# Designing a minibinder against alkylmercury lyase

The target is alkylmercury lyase from the Terrabacteria group, possibly a single domain of it.

Target sequence: MRVDVLVFEGCPNGDASWELVRRVAQEECPLAELRLVDVPDAESAERLRFLGSPSVQVDGEDIEASRLGDESFSYSCRVYRTEEGTSGAVPESLVREALRRRVAQP

Starting binder: SPAANIRGYYFIYGGRTVPMFMDKNGKPRIDEENEEAKEIFREAFRELKEKGKSKEEIREIFRSLLEDYFDKFIEEVQ

Predicted starting complex, target first:
Amino acid sequence: MRVDVLVFEGCPNGDASWELVRRVAQEECPLAELRLVDVPDAESAERLRFLGSPSVQVDGEDIEASRLGDESFSYSCRVYRTEEGTSGAVPESLVREALRRRVAQP
Amino acid sequence: SPAANIRGYYFIYGGRTVPMFMDKNGKPRIDEENEEAKEIFREAFRELKEKGKSKEEIREIFRSLLEDYFDKFIEEVQ
Repeated sequence: MRVDVLVFEGCPNGDASWELVRRVAQEECPLAELRLVDVPDAESAERLRFLGSPSVQVDGEDIEASRLGDESFSYSCRVYRTEEGTSGAVPESLVREALRRRVAQP
Repeated sequence: SPAANIRGYYFIYGGRTVPMFMDKNGKPRIDEENEEAKEIFREAFRELKEKGKSKEEIREIFRSLLEDYFDKFIEEVQ
């Protein structure tokens, strides 16, 4: 499987989210490809199906199930809602659950 | 180019992480002088062969990464 972390230049949560995803993928994925992808403009955001910075996609699909079918692709900041509140960084539990689901589905 | 937009690129196998890069043709590569990285790929293919996977099955598992570049490593684990 391929895991992409998508960020725009200067995203304050980009590096933290990249490090988090690398660690979780190393723990959960027996075999994976990981990429840190820069989204340079709104046209690229459309083509990459980017829902804001930072995003995480597995094989081109955003990990946040509540955003399934959301096509509001945007060159903008993204917030995540969890039981713990609102975060500009990708939540660890969201990444772990998404990766475990994909590993469990041969 | 798609390669210009990638700032980090890693291959994960069995809890190990191998730095990768995209070449000028947009194909995944490892540093040819990085013997540790090459050995991690060889170990991965060797383990799959030990689990009974054919070379064709190994190629299929790694299709997104496999270009002619990696074929020599697959052949080495005969």

Every structure and outcome here is a model's prediction, and none has been checked by experiment.

## 1. G8E, G14Q, L65M

What happens when three interface residues change together? Binder G8 and G14 make backbone hydrogen bonds with target L36 and P30, and binder L65 rests against target E33.

The modelled interface improves, and this variant becomes the current lead. Those contacts persist, while E8 adds a hydrogen bond to target W18 and lies against W18 and L36. Filling space that glycine leaves empty may help, though no mutation is tested alone.

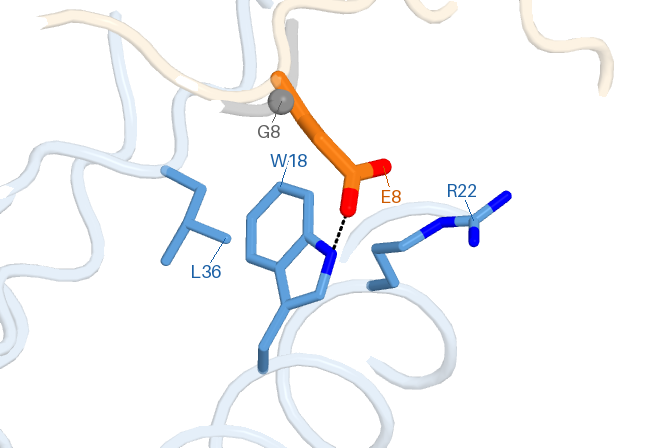
G8E beside target W18, R22 and L36, with the old side chain gray, the new one orange and target residues blue. Dashes in these pictures mark polar contacts in a single prediction; the text goes by what most predictions agree on, which may be fewer bonds.

## 2. Y10E

Can glutamate stand in for tyrosine? Binder Y10 lies against target W18 and R22, and its backbone pairs with L34.

The calculation strongly disfavors the mutation, and the binder has no reliable placement. Any attraction to R22 apparently cannot replace the ring's broad contact.

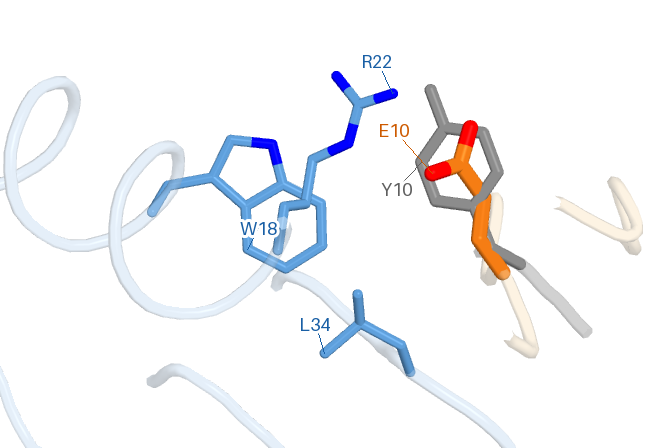
Y10E overlaid on the lead's pose, near target W18, R22 and L34.

## 3. E67G

Does a loop glutamate matter? Binder E67 has no lasting contact with the target.

The prediction is essentially unchanged, and the lead stays. G67 makes no steady contact either, which probably explains the indifference.

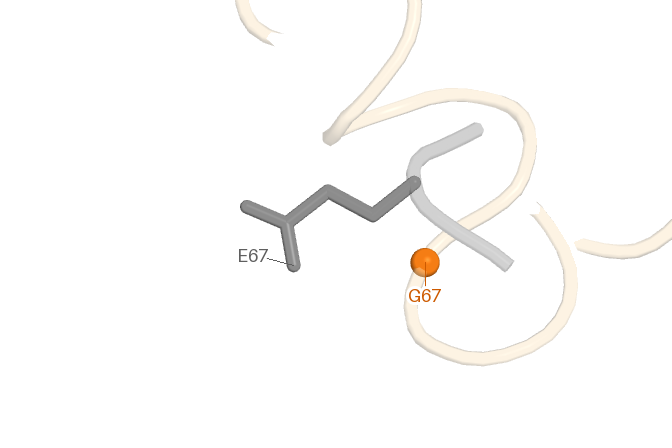
E67G, with no target residue close enough to draw.

## 4. I6D, Y9D, G15V

How do two aspartates and a loop valine fare? Binder I6 and Y9 touch target R35, Y9 also touches and hydrogen-bonds to E33, and G15's backbone bonds to Q26.

The modelled interface deteriorates sharply, leaving no dependable binding position. Aspartate suits strands poorly, D9 could repel target E33, and valine may strain the loop; these effects cannot be separated.

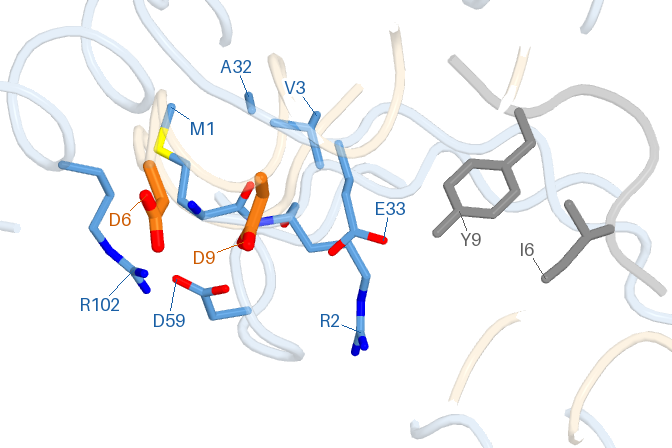
Y9D and I6D overlaid on the lead's pose, with target residues including A32 and E33.

## 5. P2E, A4F, Y10W

What do larger side chains bring? Binder P2 grazes target S44 and R47, A4 touches L48, and Y10 lies against W18 and R22.

This variant is expected to be a weaker binder. E2 forms a salt bridge with target R47 and touches L48, and W10 adds L34, while F4 loses its contact. More contacts need not mean a better fit, and the cause is unclear.

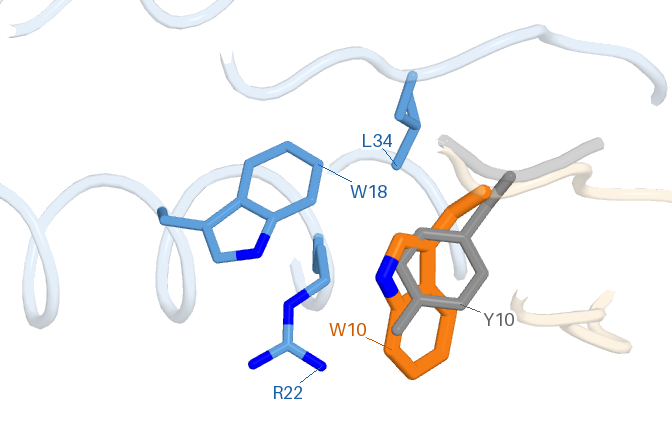
Y10W beside target W18, R22 and L34.

## 6. T17L

What does leucine do on the binder's second strand? In the current lead, T17 only brushes target Q26.

The calculation favors the mutation, and it is carried forward. L17 rests against target R22 and Q26, probably covering the nonpolar stretches of their long side chains. Nearby, binder Y10 trades target R22 for L34, and binder I12 trades Q26 for A32.

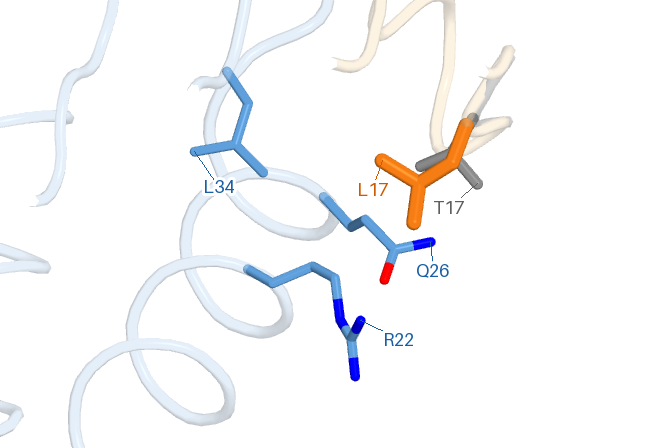
T17L beside target R22, Q26 and L34.

## 7. Y9Q

Is a hydrogen bond all that position 9 needs? Binder Y9 bonds to target E33 and lies against E33 and R35.

A weaker binder is predicted. Q9 keeps the bond and the R35 contact but no longer lies against E33, and binder L17 loses target R22. The ring itself seems to contribute.

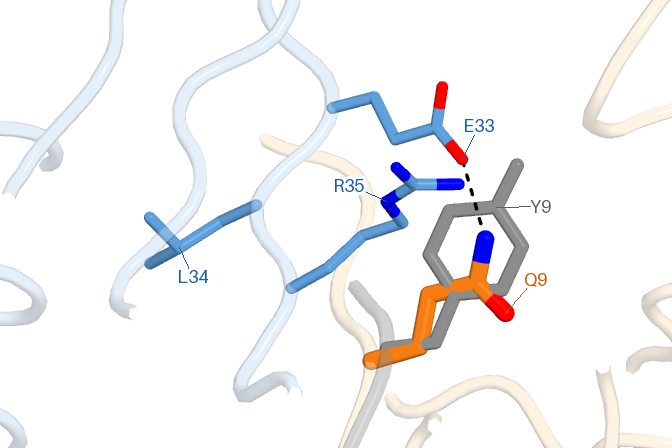
Y9Q beside target E33, L34 and R35.

## 8. I6H, I12M, L17A

How interchangeable are the binder's branched hydrophobic residues? I6 touches target R35, I12 nestles among A25, A32 and L34, and L17 covers R22 and Q26.

The variant is heavily disfavored, and the model cannot place it with confidence. Alanine probably falls short of leucine's reach, and losing both strand-favoring isoleucines may add to the damage.

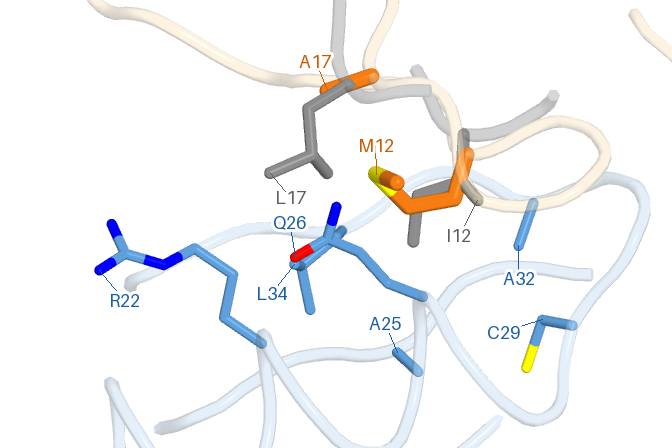
I12M and L17A overlaid on the lead's pose, near target R22, A25, Q26, A32 and L34.

## 9. R7N, E8W, M22K

What follows from moving charges and adding a ring? Binder R7 and E8 touch target L36 and form salt bridges with D38 and R22 respectively, and E8 also bonds to W18. Binder M22 skims target R35.

Predicted binding is far weaker, with no trustworthy arrangement of the pair. Lost charge pairing, crowding by tryptophan or repulsion between binder K22 and target R35 could each contribute.

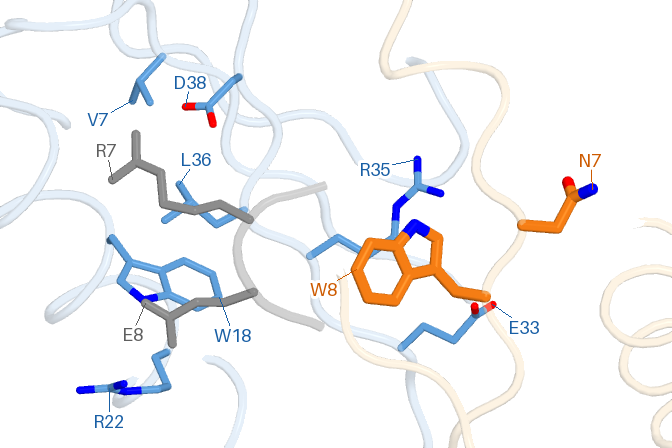
E8W and R7N overlaid on the lead's pose, near target W18, R22, L36 and D38.

## 10. Y10Q, L17I, F62L

Can an amide and two hydrophobic substitutes do the same work? Binder Y10 touches target W18 and L34, L17 touches R22 and Q26, and F62 touches L31.

The modelled interface deteriorates greatly. Q10 hydrogen-bonds to target R22 but loses side-chain contact with L34, I17 retains only Q26, and L62 still meets L31. Binder E8 also loses its bond to W18. Thinner nonpolar coverage is a plausible cause.

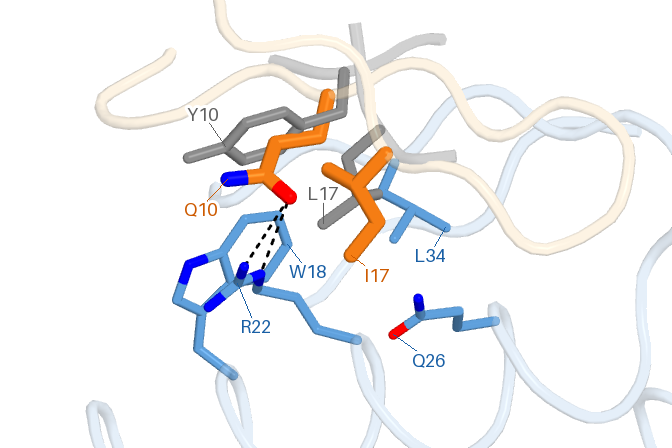
Y10Q and L17I beside target W18, R22, Q26 and L34.

## 11. Y10N, L17I, I61Y

What about a shorter amide, with a ring added elsewhere? Binder Y10 and L17 start as before, and I61 just reaches target L31.

The calculation disfavors this variant, though less severely. N10 touches target W18 and L34 and bonds to R22, I17 keeps both of leucine's partners, and Y61 rests on L31. Binder E8 again loses its W18 bond, but the contacts do not fully explain the decline.

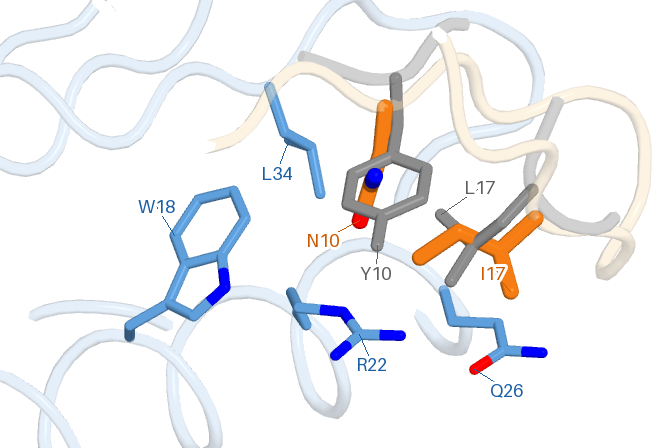
Y10N and L17I beside target W18, R22, Q26 and L34.

## 12. E8V, N25S, S64D

Does position 8 need its charge? Binder E8 touches target W18 and L36, with a hydrogen bond to W18 and a salt bridge to R22. Binder N25 has no steady partner, and S64 bonds to target E33.

The outcome is about level, so the lead stands. V8 still touches target W18 and L36, while D64 pairs with R2 instead of E33. Filling position 8 may matter more than charge, unless the new salt bridge masks a loss.

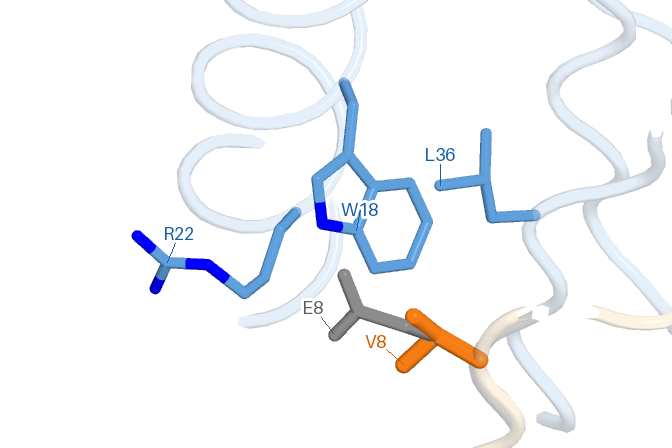
E8V beside target W18, R22 and L36.

## 13. N5Y, Y13I, Q14W

How do the ends of the binder's first strand respond to new shapes? N5 and Q14 make backbone bonds with target D38 and P30, N5 also touches P40, and Y13 grazes P30 and L31.

The variant is expected to be a much weaker binder, and its position on the target is uncertain. New rings might disturb the backbone pairing, but the Y13 replacement could equally be responsible.

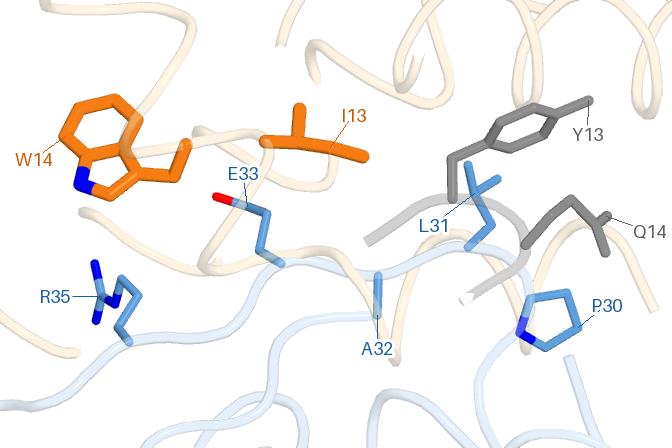
Q14W and Y13I overlaid on the lead's pose, near target P30, L31 and A32.

## 14. P2N, I58M, I74Y

Do residues at or beyond the rim count? Binder P2 brushes target R47, while I58 and I74 make no lasting target contact.

The variant is favored and becomes the current lead. The new residues add no contacts, though binder I61 now rests on target L31 and I12 loses side-chain contact with A32. A shift in the binder's helices is possible, but the contacts leave the gain unexplained.

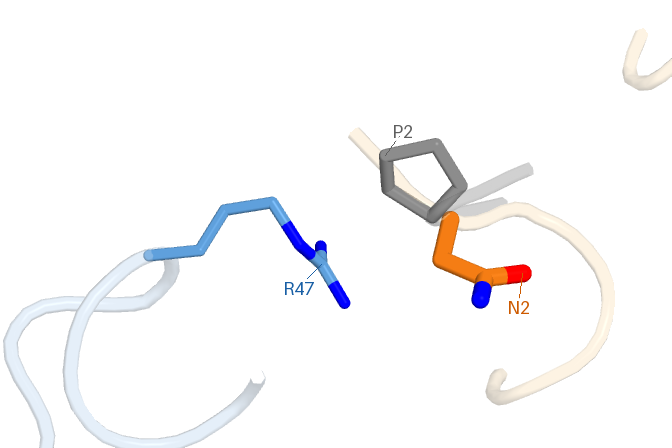
P2N beside target R47.

## 15. I6K, Y9F, Y10K

What do two lysines and a missing hydroxyl mean for the strand? Binder I6 touches target R35, Y9 engages E33 and R35, and Y10 touches W18 and L34.

The modelled interface deteriorates badly, and no convincing placement emerges. The lysines may be repelled by target R35 and R22, and phenylalanine cannot make tyrosine's hydrogen bond to E33.

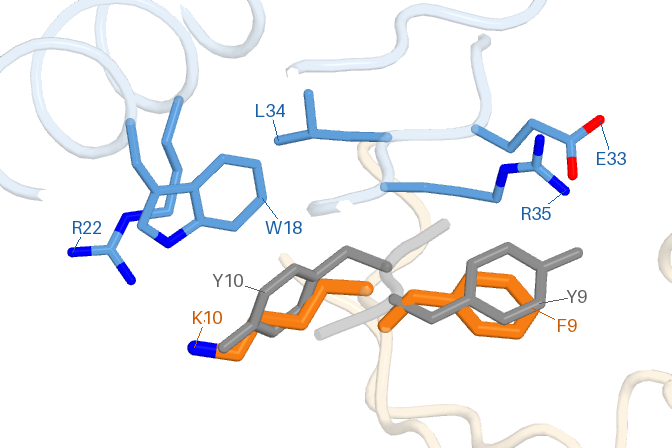
Y10K and Y9F overlaid on the lead's pose, near target W18, R22, E33, L34 and R35.

## 16. M20L, E47Y, K72E

What comes of changes entirely outside the interface? Binder M20, E47 and K72 all lack steady target contacts.

A stronger binder is predicted, and all three mutations are kept. None gains a steady partner, but binder L48 replaces I61 against target L31. Any benefit is presumably indirect.

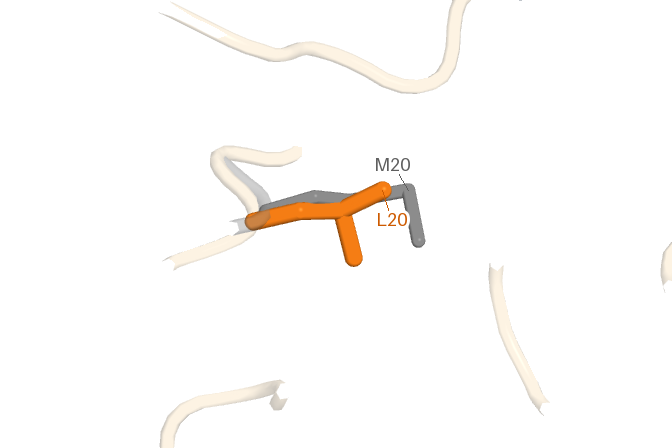
M20L, with no target residue close enough to draw.

## 17. Y13F, V18A, E67G

How much does trimming side chains matter? Binder Y13 now lies against target L31, while V18 and E67 have no steady target contact.

The calculation strongly disfavors the variant and cannot settle on a complex. E67G made little difference in an earlier lead, so suspicion falls on the lost hydroxyl or on V18's possible role in the binder's fold.

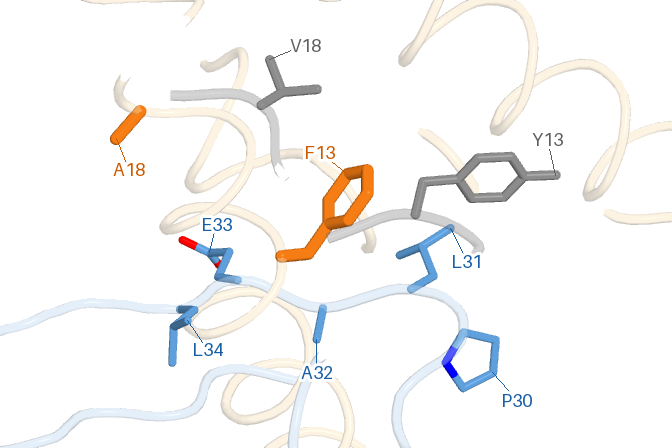
Y13F and V18A overlaid on the lead's pose, near target P30, L31 and A32.

## What the target wants

The best design is variant 16, which combines the mutations from variants 1, 6, 14 and 16. It has a confidently modelled interface and is expected to be a far stronger binder than the start.

Final binder: SNAANIREYYFIYQGRLVPLFMDKNGKPRIDEENEEAKEIFREAFRYLKEKGKSKEEMREIFRSMLEDYFDEFYEEVQ

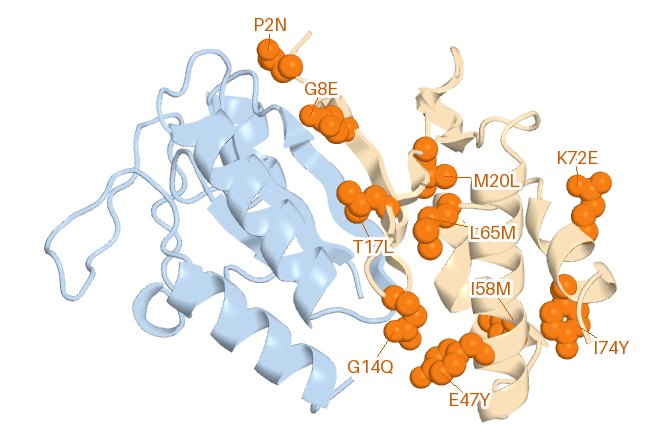
The final complex, with the target pale blue, the binder pale orange and changed side chains as orange spheres.

The predictions favor a binder strand, residues 5 to 13, paired through its backbone with target A32, L34, L36 and D38, followed by a loop that bonds to P30 and Q26.

Toward the target's helix, they favor tyrosine at binder position 10 against W18 and L34, and leucine at 17 over R22 and Q26. Position 8 accepts a medium-sized glutamate or valine. Isoleucine at 12 meets target A25 and L34, and arginine at 7 meets L36 and D38, though neither is tested alone.

On the strand's other face, tyrosine at 9 both covers and bonds to target E33, while isoleucine at 6 meets R35. Binder F11, Y13 and L48 surround target L31 with largely nonpolar surfaces.

The calculations argue against replacing Y9 or Y10, especially with charged residues, and every variant that alters I6 is strongly disfavored, albeit alongside other mutations. An added salt bridge or hydrogen bond does not guarantee a gain. Changes away from the interface can help in the model, provided the strand's contacts stay largely intact.